Side-chain recognition at an alpha-glucosidase C-terminal domain

The target was an alpha-glucosidase C-terminal domain-containing protein from Jeotgalibaca porci, possibly represented here by a single domain. Its binding site spanned helices, strands and loops, with many tyrosines among aliphatic and charged residues. The binder was a 67-residue minibinder with three helices.

Target sequence: NVEKEIADGKIFPYYQKLIQLRKEMPLISDGSYKGILLDDKEVYAYVREKDGQRLLVLNHFYGTDYTLTLPEEYVDEAAEVVIGNYETACLQKEMTLRPYETVAFLLK

Starting binder: QNRFERIVKPLKKALKEGKSEFLPEMAIPALIALEAISSEPKTEENEKAKEELEEILEELAERIYKN

Folding the sequences together gives this model.
């Protein structure tokens, strides 16, 4: 029905994109994995690295805005968004993550 | 505490409280966590978190289709 098609249109395409990225990007499928921001109570974050390329993922699990201070070593305003559930995002020192925001950056 | 439990608990709490405002948005961090957990060691804690994430996604899909 229409309601299922709308839900499928919002969730299923994102899931398909994740599967495609794992198939196309060795960094995602075969890269190393290192948890970061281990003490943060609202964000799950990690870095994958392979062949000199690094992917940084930020994953927010609450329904309010959350401001975090990013460790300087991960600040990269030139970083490109690979996938995210909001239209724009910048990897800067003071970041405000929107409700349930998940974003992955390819570091430069 | 297991890092994936820190993801599971707030999502389950939001679902239990009947919140509908961000239902599609809640699915995305759950999907990313499920993908990330496949890169972690297969501990009992991580396997439990994986099952809980799958249950959360099933509940979200059900509620989204109802709305």
């Amino acid at each position: 029905n229409v309601e299922k098609e709308i839900a499928d249109g919002k969730i299923f395409p994102y899931y398909q994109k994740l599967i495609q990225l794992r198939k196309e990007m060795p960094l995602i499928s075969d890269g190393s994995y290192k948890g970061i921001l281990l003490d943060d109570k609202e964000v799950y974050a990690y870095v994958r690295e392979k062949d000199g390329q690094r992917l940084l993922v930020l994953n927010h699990f609450y329904g309010t805005d959350y401001t975090l201070t990013l460790p300087e070593e991960y600040v990269d305003e030139a970083a490109e968004v690979v996938i995210g559930n909001y239209e724009t995002a910048c990897l800067q020192k003071e970041m405000t993550l929107r409700p349930y925001e998940t974003v992955a950056f390819l570091l430069k | 505490q297991n890092r994936f439990e820190r993801i599971v608990k707030p999502l389950k709490k939001a679902l239990k409280e009947g919140k509908s405002e961000f239902l599609p948005e809640m699915a995305i961090p759950a999907l990313i966590a499920l993908e990330a957990i496949s890169s972690e060691p297969k501990t009992e804690e991580n396997e439990k978190a994986k099952e809980e994430l799958e249950e959360i996604l099933e509940e979200l899909a059900e509620r989204i289709y109802k709305n």

All structures and binding effects were computed, so however plausible, they remain unmeasured predictions. Each variant was built on, and compared with, the best design so far, called the template. Replacements always refer to the binder.

1. The first variant combined P29→N in helix 2 with K48→R in helix 3. P29 had rested on target Y100 and made a backbone hydrogen bond to target N59, while K48 had no lasting contact. Swapping in the pair gave a stronger predicted binder, which became the template. N29 hydrogen-bonded to target T102 and the backbone of H60 and Y100, whereas R48 stayed off the interface. A small amide probably suited these polar groups better than proline, although neither replacement was tested alone.

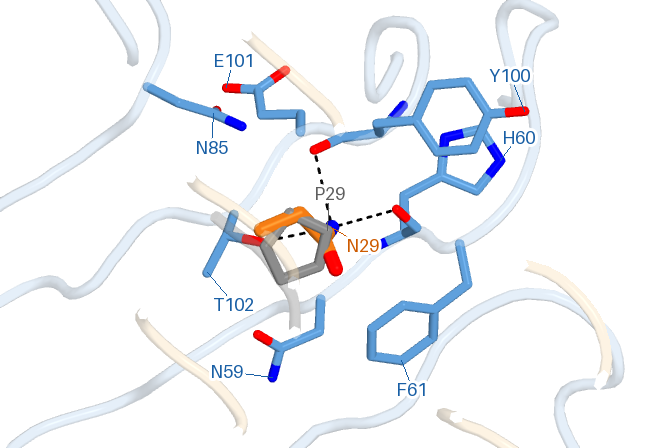
P29→N near target N59, H60, Y100 and T102, with the old side chain gray, the new one orange and target residues blue. Here and below, any dashes link polar atoms that lie close in one sampled model; the text goes by what most predictions agree on, which may be fewer bonds.

2. E25→Q, N29→W and A61→F came next. E25, in helix 2, had touched target Y86 and bonded through its backbone to N85; N29 held its polar network, and A61 in helix 3 had no steady partner. With these in place, the modelled target was engaged far worse than by the template. Q25 and W29 packed without their predecessors' hydrogen bonds, and the new phenylalanine reached target I11. Putting a bulky indole in the amide's place was a plausible cause.

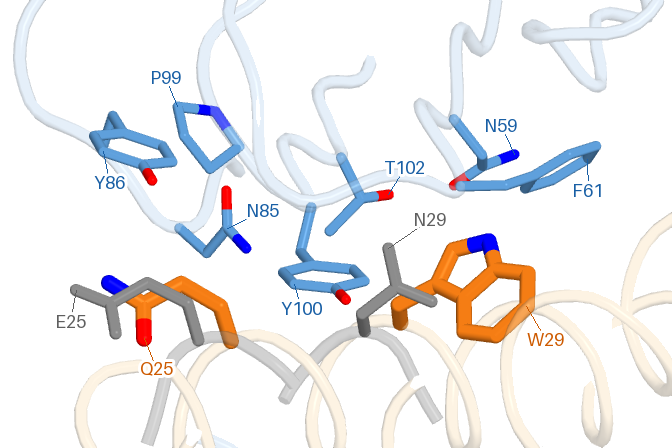
N29→W and E25→Q near target N59, F61, N85, Y86 and T102.

3. Q1→L altered the binder's first residue, which lay against target L38 and Y44, and N29→H altered the residue bonded to target H60, Y100 and T102. The change seemed to hurt predicted binding greatly. L1 lost its hold, while H29 kept the bonds to the target backbone but only packed against T102. The ring may have fitted less well than the amide, though the terminal replacement could also have contributed.

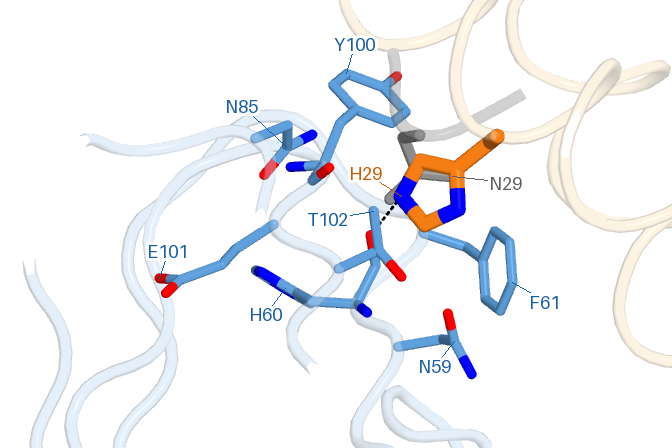
N29→H near target N59, H60, Y100 and T102.

4. This variant carried R6→N, F22→R and A27→S. R6, in helix 1, had bonded to the backbone of target D40 and V43; in helix 2, F22 had covered target P99 and Y100, and A27 had met target I11. Binding was predicted to deteriorate. N6 only grazed target F61, apparently too short to reach the backbone. The other two kept their partners but brought polar groups to largely nonpolar surfaces.

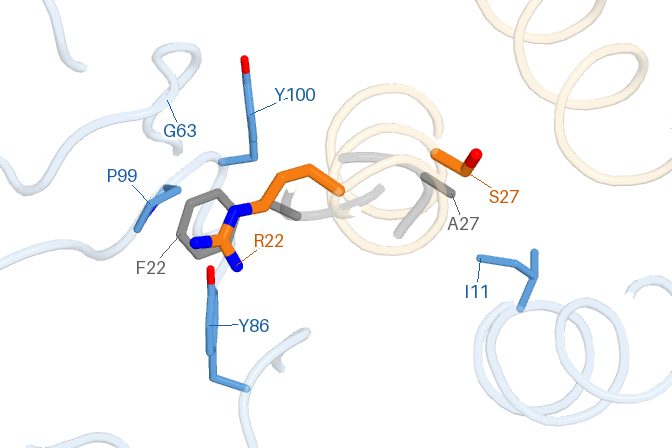
F22→R and A27→S near target I11, P99 and Y100.

5. E52→R reversed a charge in helix 3, at a position without steady target contact. Swapping it in left an about equally good predicted binder, and the template was retained. R52 also stayed off the interface, which probably explained the tolerance.

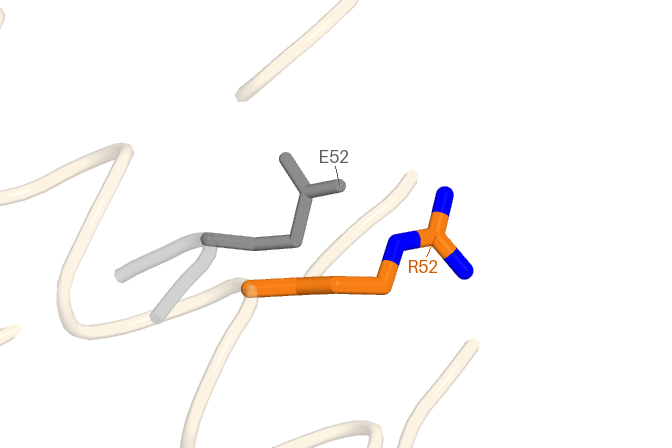
E52→R, with no target residue close enough to be drawn.

6. A49→V enlarged another helix 3 residue with no regular partner on the target. With valine in place, the modelled target was engaged better, and this variant became the template. V49 made no steady contact either, so the interface did not explain the gain.

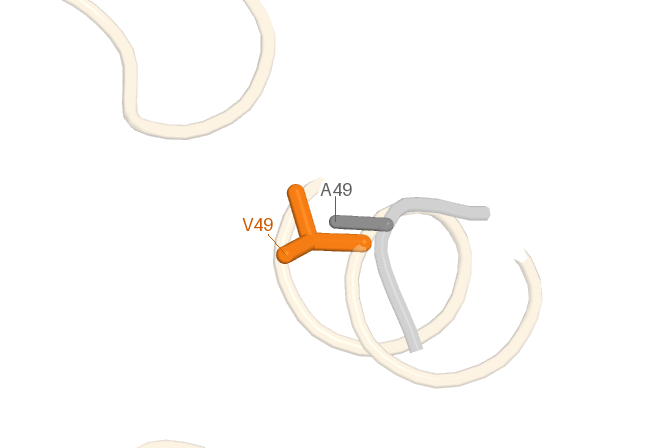
A49→V, with no target residue near enough to show.

7. E25→H, at the residue touching target N85 and Y86, was paired with E52→R, away from the interface. The change seemed to hurt in the prediction. H25 kept the backbone bond to N85 and lay against both residues, while binder A14 took over from L11 against target Y100. These small shifts offered no clear explanation.

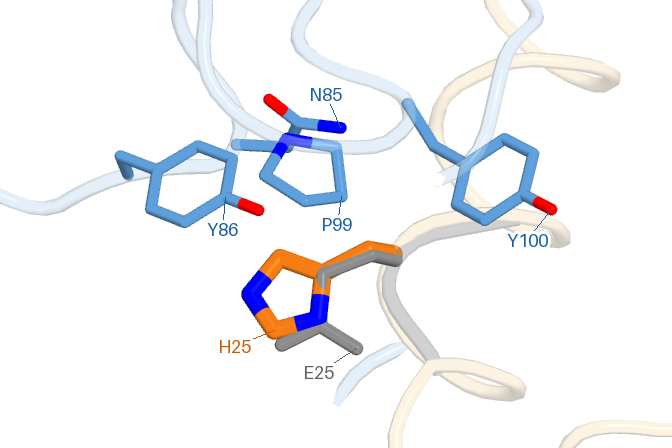
E25→H near target N85, Y86, P99 and Y100.

8. E25→P was made alone, removing the side chain that rested on target Y86. For this variant, computed binding deteriorated sharply. The backbone bond to target N85 survived, but the Y86 contact disappeared. Proline probably lacked the reach and, directly after binder P24, may have strained the helix.

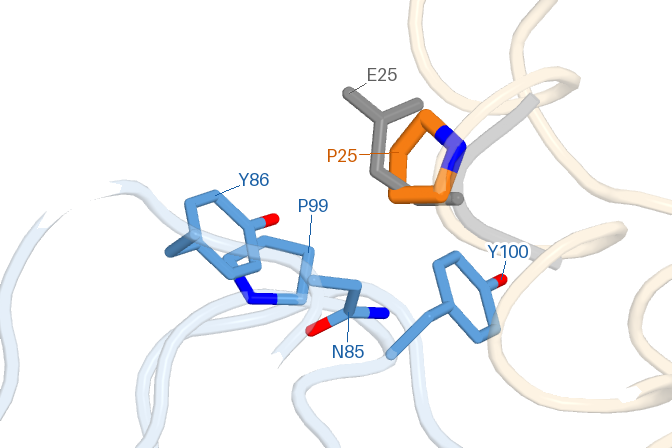
E25→P near target N85 and Y86.

9. E25→H was combined with L31→I and A36→V, all in helix 2. Besides E25's contacts with target N85 and Y86, L31 had spanned target Y14, Y15 and L18, and A36 had brushed target Y46 and R48. Swapping in the three gave a weaker predicted binder. H25 kept its partners and V36 met target Y33 and Y46, but I31 retained only Y15. Branching close to the backbone perhaps covered this hydrophobic patch less well.

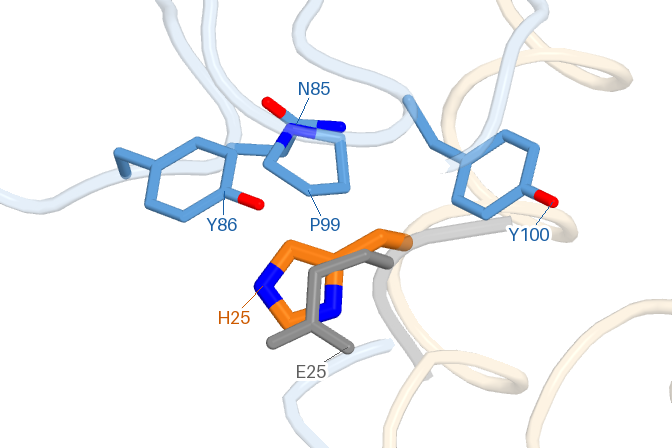
E25→H beside target N85, Y86 and Y100.

10. F22→E, E25→H and M26→N altered the start of helix 2, where F22 and M26 had lain on target Y100, F22 also on P99, and E25 on Y86. With these in place, the modelled target was engaged far worse. H25 bonded to target N85, but E22 lost P99 and N26 scarcely reached Y100. Stripping nonpolar cover from the tyrosine was the likely cost.

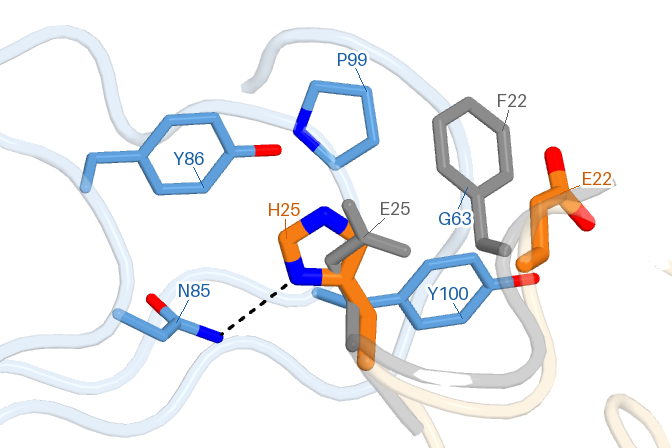
E25→H and F22→E near target N85, Y86, P99 and Y100.

11. L11→Q, M26→F and I32→L replaced three hydrophobic residues. L11, in helix 1, had touched target F61 and Y100; M26 had touched Y100; and I32, in helix 2, had nestled among target L18, I83 and T102. The change seemed to hurt predicted binding severely. F26 stayed on Y100, but Q11 lost it and L32 lost I83. Added polarity or altered shape could have been responsible, as the effects were not separated.

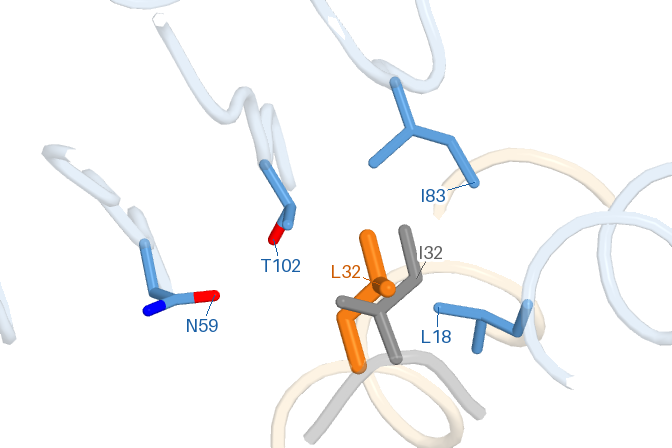
I32→L among target L18, N59, I83 and T102.

12. L31→A, A33→I and S39→N ran along helix 2. L31 had covered target Y14, Y15 and L18, A33 had touched target F61, and S39 had bonded to target R48. Binding was predicted to deteriorate greatly. A31 reached only Y15, and N39 traded its hydrogen bond for contact with target S29. I33 added target Y44 and N59, but its bulk may have crowded the interface or simply failed to offset those losses.

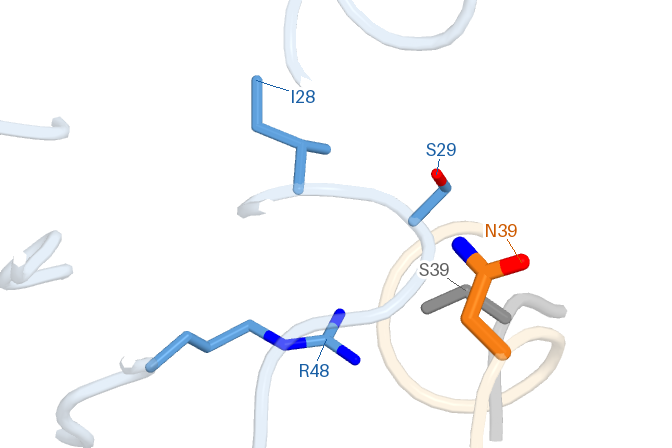
S39→N near target I28, S29 and R48.

13. E25→H was now made alone, beside target N85 and Y86. Swapping it in left predicted binding about equal, and the template stood. H25 preserved both the backbone bond and the packing. The earlier losses involving histidine here therefore probably arose from its companions or from the combinations.

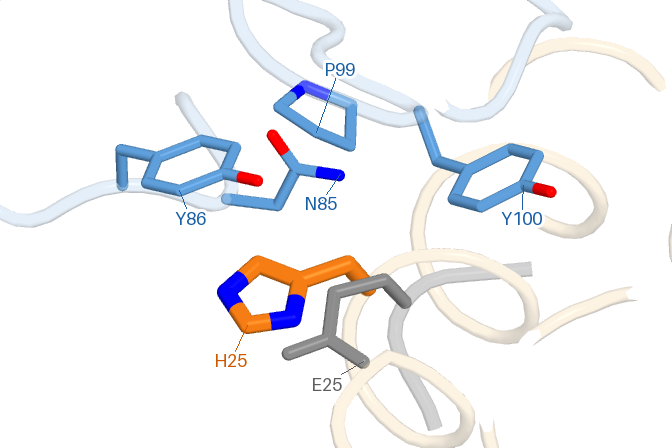
E25→H facing target N85 and Y86.

14. E25→Y, I28→H and E40→W introduced rings. E25 had contacted target N85 and Y86, I28 in helix 2 had touched target Y14 and N85, and E40, in the following loop, had rested on target Y33. With these in place, the modelled target was engaged better, giving a new template. Y25 bonded to target K10 and extended to Y100, H28 bonded to N85 and the K10 backbone, and W40 bonded to Y33. Rings able both to pack and to hydrogen-bond plausibly suited this mixed surface, though none could be credited individually.

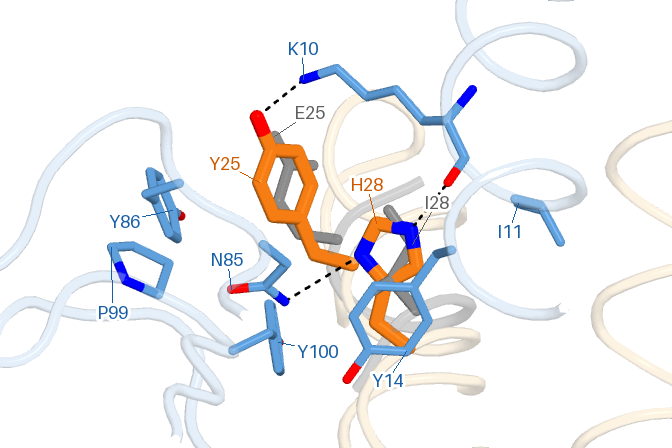
I28→H and E25→Y near target K10, Y14, N85, Y86 and Y100.

15. R6→L replaced the arginine that now bonded to the backbone of target L37 and V43 and lay against L38 and Y44. The change seemed to hurt computed binding. L6 packed along target K41 to Y44 without hydrogen bonds, and binder R3 lost Y44. Together with the asparagine variant, this suggested that the site favored a long hydrogen-bond donor.

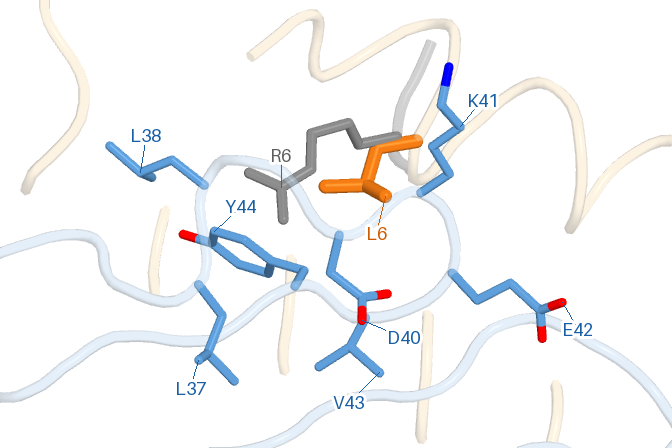
R6→L near target L37, L38, K41, V43 and Y44.

16. Y25→R replaced the ring that bonded to target K10 and touched N85, Y86 and Y100. Binding was predicted to persist essentially unchanged, and tyrosine was kept. R25 packed on Y86 and hydrogen-bonded to it and to the backbone of target A7 and N85, apparently compensating for the lost contacts.

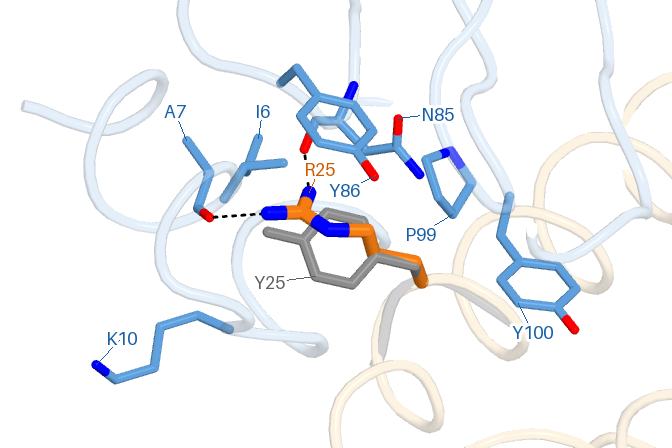
Y25→R near target A7, K10, N85 and Y86.

The best design was variant 14, carrying E25→Y, I28→H, P29→N, E40→W, K48→R and A49→V. It was predicted to bind far better than the starting design, with a confidently modelled interface.

Final binder: QNRFERIVKPLKKALKEGKSEFLPYMAHNALIALEAISSWPKTEENERVKEELEEILEELAERIYKN

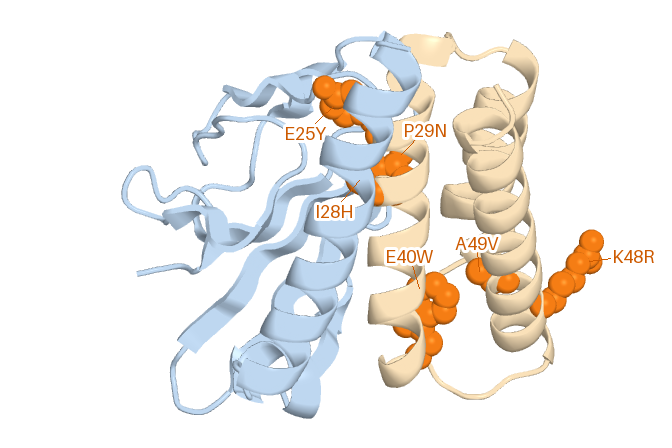
The final complex, with the target pale blue, the binder pale orange and side chains differing from the start as orange spheres.

The predictions favored an interface carried mainly by helix 2 and supported by helix 1. They favored a small amide at binder position 29 against the target's Y100 backbone, and a long donor at position 6 for the backbone around target V43. Nonpolar F22, M26, L31 and I32 on the binder covered target Y100, Y14, Y15 and T102, while binder S39 bonded to target R48, although these were changed only in groups. Polar rings at binder positions 25, 28 and 40 were favored together, and position 25 accepted varied side chains that reached target Y86. Valine was preferred to alanine at binder position 49 for reasons unseen. The predictions disfavored proline at 25 and leucine at 6 and, less certainly, rings at 29, polar residues at 22 and 26, and loss of leucine at 31.